The target is a DNA ligase from an unclassified Caudoviricetes phage, possibly just one domain of it.

Target sequence: MNLFSIAKKKQTEEIVQDDNSRKIYELINRRRRQMLIHSIIYYRLDANIIDDTTFNVWGRELLDLQTKYPEISKMVPMYEAFKNWDATTGYDLPMTNNHDIEVAKMLIKYEEVKNEK

Starting binder: MKYDDEFFDLDDLDDLIDELDILFKAIDDMAEENEDDLEDKLEDFVDALYVLGESKEELKKMIKILPKRTEDLSDEVKKYLYEYAQKVKYIN

Predicted complex (target, then binder):
């Protein structure tokens, strides 16, 4: 096996690993944001814009991803809040950040505008 | 006109425009007190899209229409949306 073949194989493996890692990183991040924001909508704003089945499915998917990819999970935002989260409820998530509360309010307003069509 | 026939699926484009219009109207309705919050509202806007469950493919479609949709927005807002769209594209 010559040096060119070795270098090309290593580059291909890094590209596949990087692409897969980015997908897992993005999905963990998105699920963490979803669990947090919909928990704020429910517990702090007394509203609900997704059904319980969707919330539960996303929560279980998040737990599976965090278990399967622990090194990626540590790199994704909100790791400390979610590392011991068990998907039974969003009540204990850190729901006090003003940015997150504003996003939750925006989504409630989005649903109101959508339903007024 | 502002609409480009080079878009590949008119139904997908209309759906994306409707979502953006709904979200922009929600932002306008919320931004009654302080114009200084515009950059924060834009971060809220993009995070809201992310929470709505937008896939990589849906975000790519939104990136394609951002220049056309942002004509009415200030240069500061256009810059911020463009930079974030590039960030989302890179992550996915």
């Amino acid at each position: 096996m010559n040096l060119f073949s070795i270098a090309k194989k290593k580059q291909t493996e890094e590209i596949v690993q990087d692409d897969n890692s980015r997908k897992i990183y993005e999905l963990i991040n998105r699920r963490r944001r979803q669990m947090l924001i919909h928990s704020i909508i429910y517990y702090r704003l007394d509203a609900n814009i997704i059904d319980d089945t969707t919330f539960n499915v996303w929560g279980r998917e998040l737990l599976d991803l965090q278990t399967k990819y622990p090194e990626i999970s540590k790199m994704v935002p909100m790791y400390e809040a979610f590392k011991n989260w068990d998907a039974t409820t969003g009540y204990d998530l850190p729901m006090t950040n003003n940015h997150d509360i504003e996003v939750a309010k925006m989504l409630i307003k989005y649903e109101e505008v959508k339903n007024e069509k | 006109m502002k609409y480009d026939d080079e878009f590949f699926d008119l139904d997908d484009l209309d759906d994306l425009i409707d979502e953006l219009d709904i979200l922009f109207k929600a932002i306008d309705d919320m931004a009654e007190e302080n114009e200084d919050d515009l950059e924060d509202k834009l971060e809220d806007f993009v995070d809201a899209l992310y929470v709505l469950g937008e896939s990589k493919e849906e975000l790519k479609k939104m990136i394609k229409i951002l220049p056309k949709r942002t004509e009415d927005l200030s240069d500061e807002v256009k810059k911020y949306l463009y930079e974030y769209a590039q960030k989302v594209k890179y992550i996915n």

All structures and binding effects here were computed, not measured.

## Variant 1: Ala26Ser, Lys41Gly, Tyr50Ala

In the starting binder, Ala26 rested against target Lys109, and Lys41 formed a salt bridge with target Glu102. Tyr50 hydrogen-bonded to target Glu26 and Asn29 and lay against Arg30 and Arg33.

With all three changes, the binder was predicted to bind far more loosely, so the starting design remained the current lead. The complex could no longer be modelled reliably. Losing the large, well-connected tyrosine is an obvious suspect, but the other changes may share the blame.

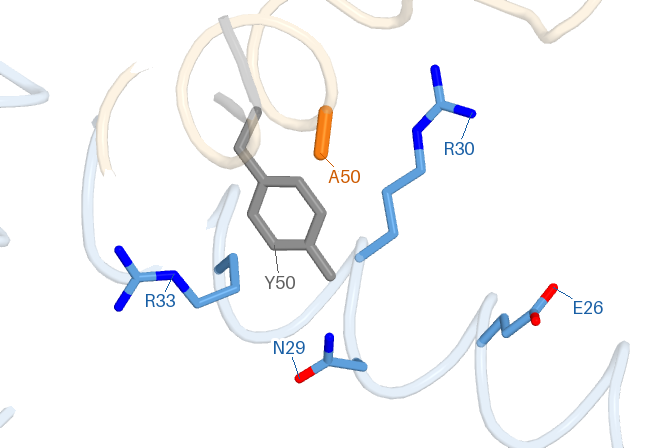
Tyr50Ala with target Glu26, Asn29, Arg30 and Arg33; close-ups show the old side chain in gray, the new one in orange and target residues in blue. Throughout, dashed lines are the polar contacts of just the one model drawn; a bond that most other predictions lack is treated as absent in the text.

## Variant 2: Ile22Met, Asp29Ala, Phe45Leu

In the binder's first helix, Ile22 sat against target Tyr110, Val113 and Lys114, while Asp29 paired with target Lys109. Phe45, in the second helix, only grazed target Met106.

The predicted effect was probably neutral, and the changes were dropped. Met22 and Ala29 made no lasting target contact, while Leu45 still grazed Met106. Binder Met30 now reached target Lys109, perhaps offsetting some of the loss.

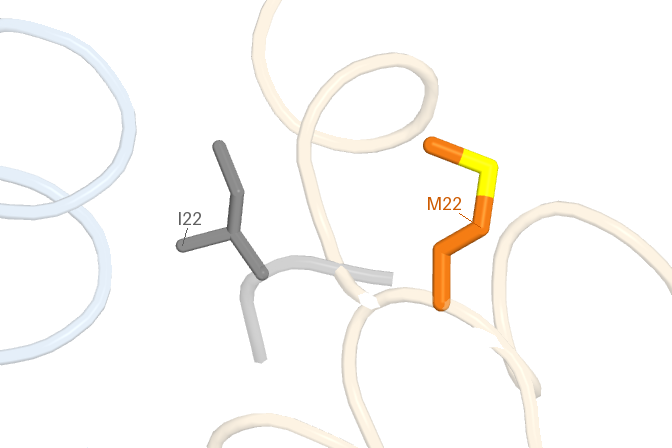
Ile22Met, with the old binder overlaid on the new pose and no target residue near enough to draw.

## Variant 3: Ile91Phe

Ile91, in the binder's C-terminal tail, leaned on target Glu26.

With Ile91Phe, binding was expected to persist unchanged, and the current lead stayed. The ring merely brushed target Asn29 and Pro77. Extra hydrophobic surface helps mainly when it gets buried, and this tail apparently had nowhere to bury it.

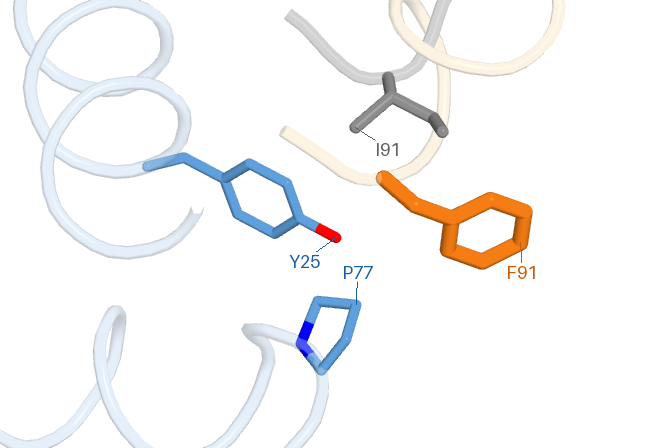
Ile91Phe with target Tyr25 and Pro77, the old binder overlaid on the new pose.

## Variant 4: Met30Val

Binder Met30 extended from the first helix to target Lys105 and Met106.

After Met30Val, the model suggested binding much as before, so methionine was retained. The shorter valine touched target Lys109 instead. Binder Ala26 gained contact with target Tyr110 and binder Asn34 hydrogen-bonded to target Glu102, while binder Gly53 lost its backbone bond to target Arg30. These shifts may have cancelled out.

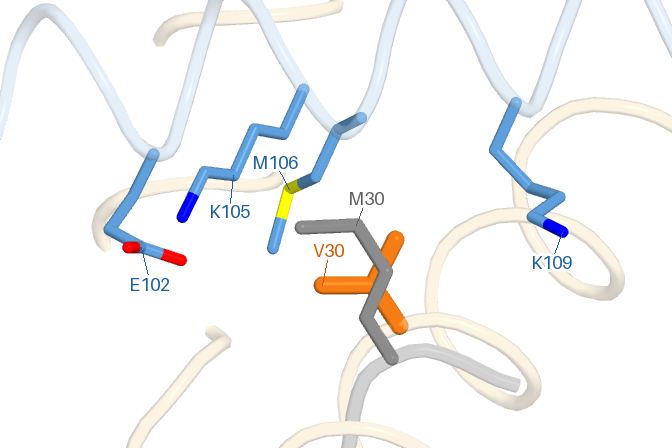
Met30Val with target Glu102, Lys105, Met106 and Lys109.

## Variant 5: Leu52Val

Leu52, at the end of the binder's second helix, nestled against target Leu107 and Tyr110.

Shortening it to valine was predicted to leave binding essentially untouched, and the change was not kept. Val52 still met Tyr110 but no longer reached Leu107, so this position seems to tolerate a somewhat smaller hydrophobic residue.

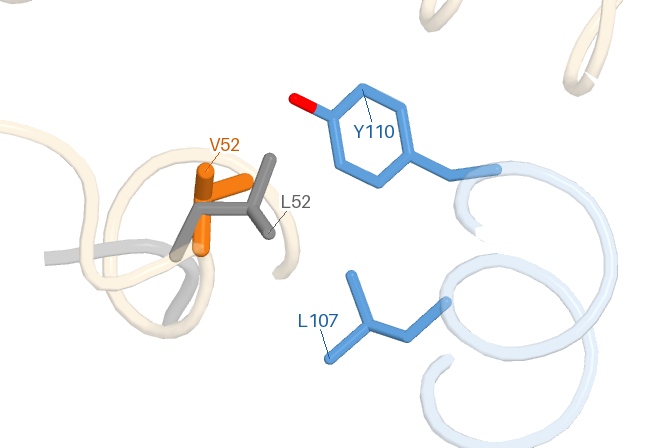
Leu52Val with target Leu107 and Tyr110.

## Variant 6: Ala48Glu

Binder Ala48, in the second helix, lightly touched target Val103, Met106 and Leu107.

The binder bearing Ala48Glu was predicted to stick less well than the current lead and was discarded. No dependable pose emerged. Glutamate would probably crowd this hydrophobic patch and bury a charge without a partner, so even a residue making little contact can be hard to replace.

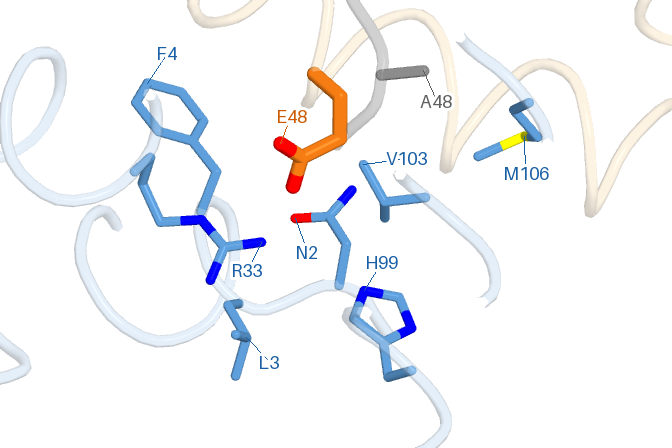
Ala48Glu with nearby target residues, including Arg33, His99, Val103 and Met106.

## Variant 7: Tyr90Asp

Tyr90, in the binder's tail, made only glancing contact with target Arg22.

With aspartate there, the binder was computed to bind as before, and tyrosine stayed. Asp90 hardly engaged Arg22 either, despite the opposite charges. Elsewhere, binder Glu33 gained a salt bridge to target Lys109, while binder Asp47 lost its bridge to target Arg33, possibly an even trade.

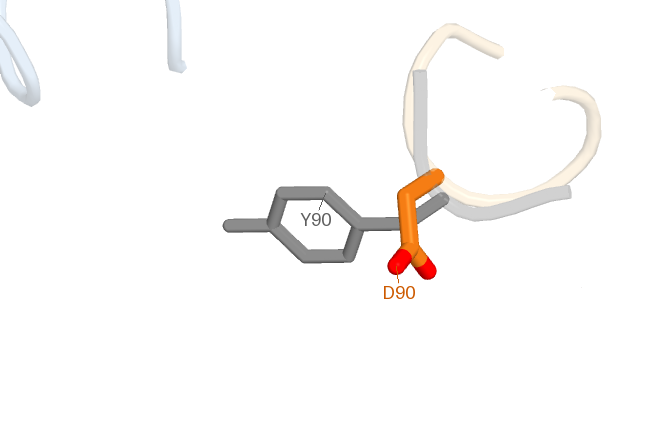
Tyr90Asp, with no target residue near enough to draw.

## Variant 8: Glu54Gln

Glu54, in the loop after the binder's second helix, skimmed target Arg30.

The prediction marked this as a probably neutral change, and it was not carried forward. Gln54 skimmed Arg30 in the same way, suggesting that the glutamate's charge had contributed little.

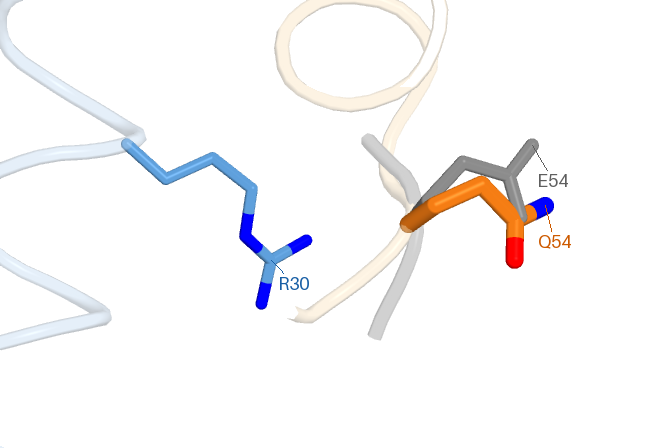
Glu54Gln with target Arg30.

## Variant 9: Gly53Ser

Gly53, in the same binder loop, hydrogen-bonded to target Arg30 through its backbone.

With Gly53Ser, binding was predicted to strengthen, and this variant became the current lead. Ser53 kept the backbone bond and added one from its side chain to Arg30. A small hydroxyl suits arginine's hydrogen-bond donors, which likely explains the gain; replacing glycine may also have steadied the loop.

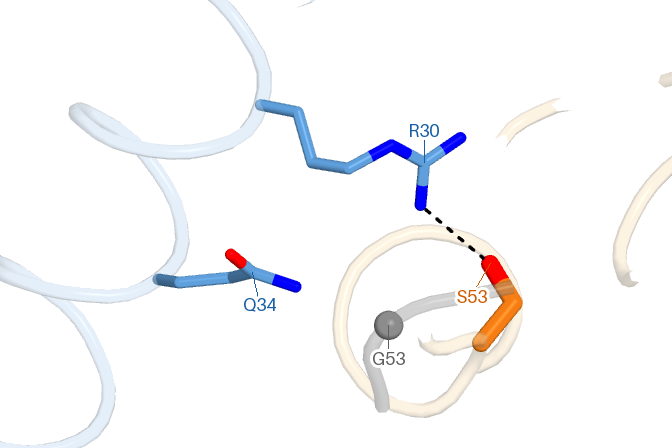
Gly53Ser with target Arg30 and Gln34.

## Variant 10: Asp47Glu

In the current lead, Asp47 of the binder's second helix touched target Val103 but lacked the salt bridge to target Arg33 seen in the starting model.

After Asp47Glu, the binder was expected to hold on about as before, so the change was set aside. The longer glutamate bridged to Arg33 and still touched Val103. That pairing alone brought no clear gain, perhaps because charged groups give up favorable contacts with water when they pair.

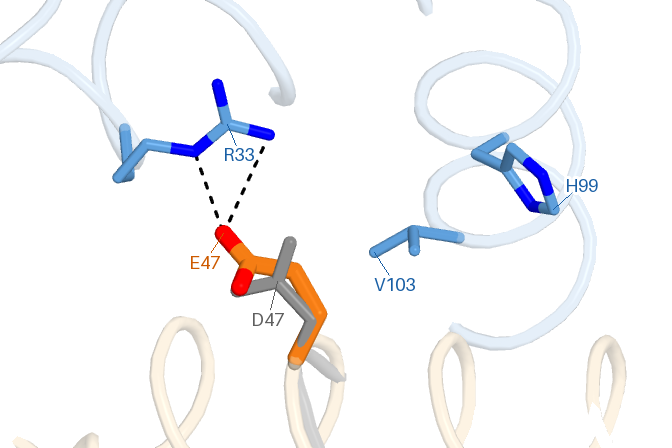
Asp47Glu with target Arg33, His99 and Val103.

## Variant 11: Leu23Met, Asp29Leu, Asp47Glu

In the binder's first helix, Leu23 lay against target Tyr110 and Asp29 against target Lys109. Binder Asp47 touched target Val103.

Together, these changes improved predicted binding, and all three entered the current lead. Met23 stayed on Tyr110, Leu29 just brushed target Val113, and Glu47 again bridged to target Arg33. Since Asp47Glu alone had been neutral, the gain presumably needed at least one first-helix change. Leucine favors helices more than aspartate does, but the contacts do not settle the cause.

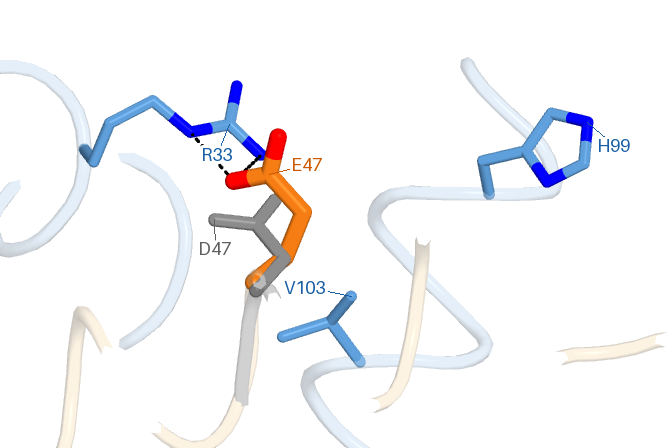
Asp47Glu in the combined variant, with target Arg33, His99 and Val103.

## Variant 12: Glu47Gln

Binder Glu47 now formed a salt bridge with target Arg33 and rested on target Val103.

The binder carrying Glu47Gln was predicted to hold the target less well than the current lead, so glutamate stayed. Gln47 kept the Val103 contact but offered Arg33 only a hydrogen bond. The two side chains are nearly the same size, which points to the negative charge as the useful feature.

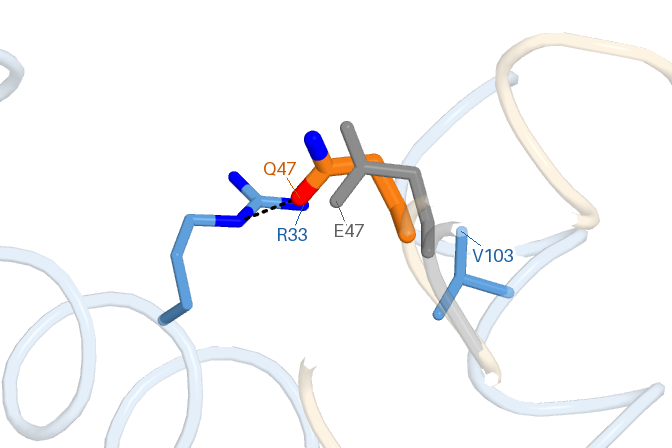
Glu47Gln with target Arg33 and Val103.

## Variant 13: Lys56Pro

Lys56, at the start of the binder's third helix, lay against target Glu26.

Once proline was in place, the binder was predicted to bind more tightly, making this the current lead. Pro56 touched the same residue, so the contacts do not explain the gain. Proline often suits a helix's first turn and may have stiffened the neighboring loop that meets target Arg30.

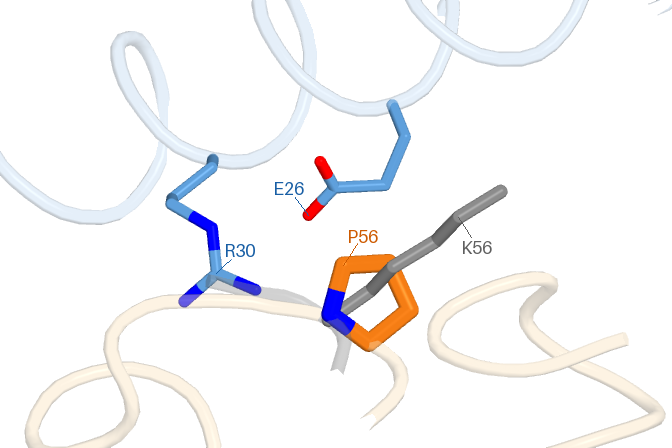
Lys56Pro with target Glu26 and Arg30.

## Variant 14: Glu19Ala, Asp44Val, Asn92Leu

Binder Glu19 grazed target Tyr110, and the terminal Asn92 had no stable target contact. Asp44, in the binder's second helix, hydrogen-bonded to target His99 and fitted against Glu102, Val103 and Met106.

The prediction was for a probably weaker binder, and the set was rejected. Ala19 still grazed Tyr110, and Leu92 gained contacts with target Arg22 and Glu26. Val44, which has no polar side-chain group, lost His99, while binder Lys41 lost its packing against Glu102 and Met106. That disruption plausibly outweighed the tail's gains, though no change was tested alone.

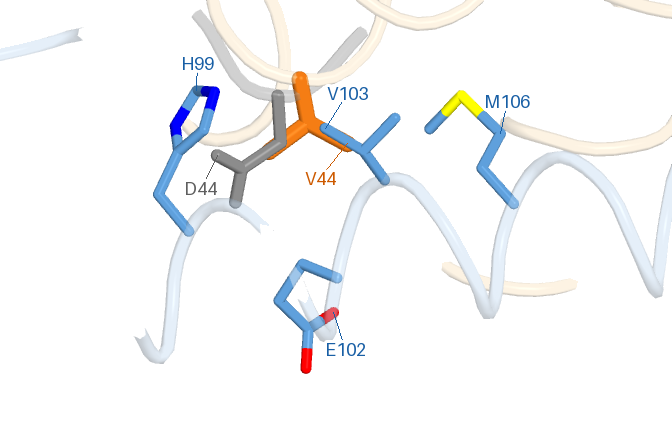
Asp44Val with target His99, Glu102, Val103 and Met106.

## Variant 15: Glu47Asp, Lys89Glu, Tyr90Asn

Binder Glu47 engaged target Arg33 and Val103. In the binder's tail, Lys89 leaned on target Tyr25, and Tyr90 skirted target Glu26, Asn29 and Arg33.

With these changes, binding was expected to weaken, so none was kept. Asp47 traded its partners for target His99, and both new tail residues lost steady contact with the target. Aspartate and glutamate had performed alike at position 47 in variant 10, so the tail changes may well have contributed.

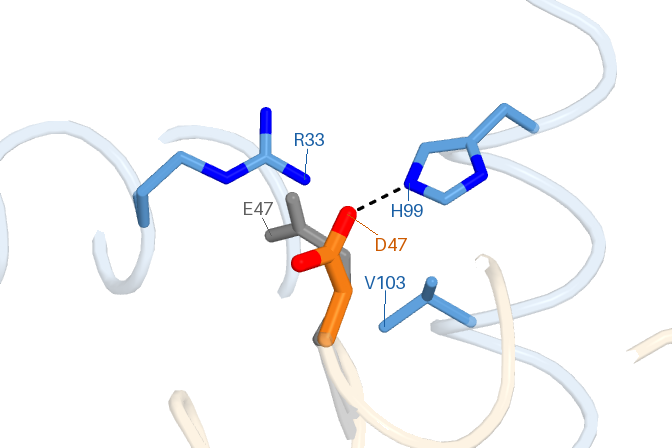
Glu47Asp with target Arg33, His99 and Val103.

## Variant 16: Asn34Lys

Asn34, in the binder's first helix, had no persistent contact with the target.

After Asn34Lys, the binder was predicted to bind much more loosely, and asparagine stayed. Lys34 put a positive charge close to target Lys105, making repulsion the likely cause. Distant contacts suffered too: binder Tyr50 lost its bond to the backbone of target Glu26, and binder Leu52 left target Leu107.

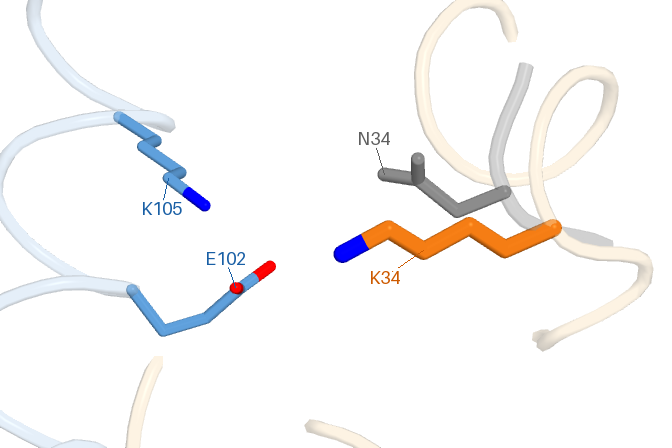
Asn34Lys with target Glu102 and Lys105.

## Variant 17: Tyr84Glu

Tyr84, in the binder's fourth helix, made no steady contact with the target.

Tyr84Glu compromised predicted binding and was dropped. Glu84 did not engage the target either, yet the same Tyr50 and Leu52 contacts disappeared, along with that between binder Lys89 and target Tyr25. The tyrosine may support the binder's own fold, though the contacts cannot confirm this.

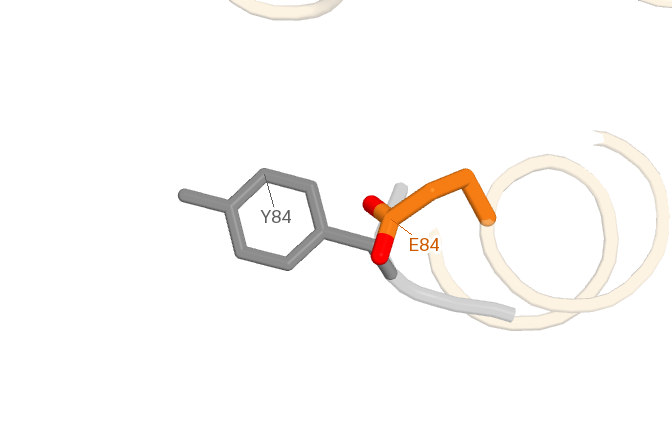
Tyr84Glu, with no target residue near enough to draw.

## What the predictions favor

The best design was variant 13, carrying Leu23Met, Asp29Leu, Asp47Glu, Gly53Ser and Lys56Pro. It was predicted to bind far better than the starting design, with a confidently modelled interface.

Final binder: MKYDDEFFDLDDLDDLIDELDIMFKAIDLMAEENEDDLEDKLEDFVEALYVLSESPEELKKMIKILPKRTEDLSDEVKKYLYEYAQKVKYIN

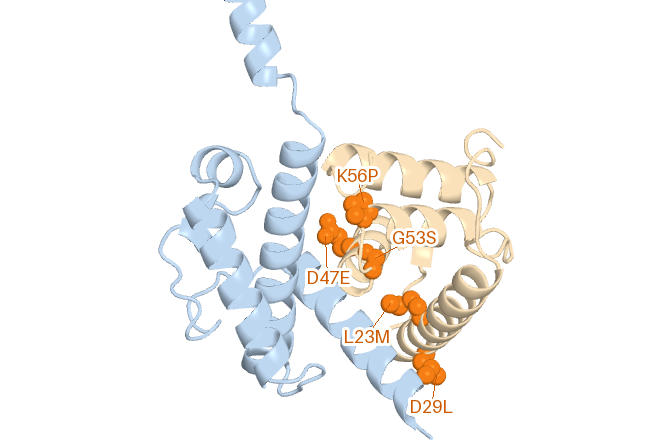
The whole final complex, with the target in pale blue, the binder in pale orange and side chains that differ from the start as orange spheres.

The predictions favor hydrophobic side chains along the target helix running from Val103 to Val113. Binder Ile22, Met23, Ala26, Ile27, Leu29 and Met30 covered this stretch from one helix, and Ala48, Val51 and Leu52 from the next. Positions 22, 30 and 52 tolerated other hydrophobic residues, whereas position 48 seems best kept small and uncharged.

Around target Glu26, Arg30 and Arg33, the models favor polar partners on a firm backbone: a hydrogen-bonding aromatic at binder position 50, serine at 53, proline at 56 and an acid at 47, with glutamate reaching Arg33 more consistently than aspartate. Binder Asp44 against target His99, Lys41 against target Glu102 and Glu33 against target Lys109 completed the interface. Tyr50, Asp44 and Lys41 look worth preserving, although each was replaced only alongside other changes.

The predictions argue against a positive charge at binder position 34 near target Lys105, a bulky acid at 48, a neutral amide at 47, and swapping the aromatic at 84 for an acid, even though it lies off the interface.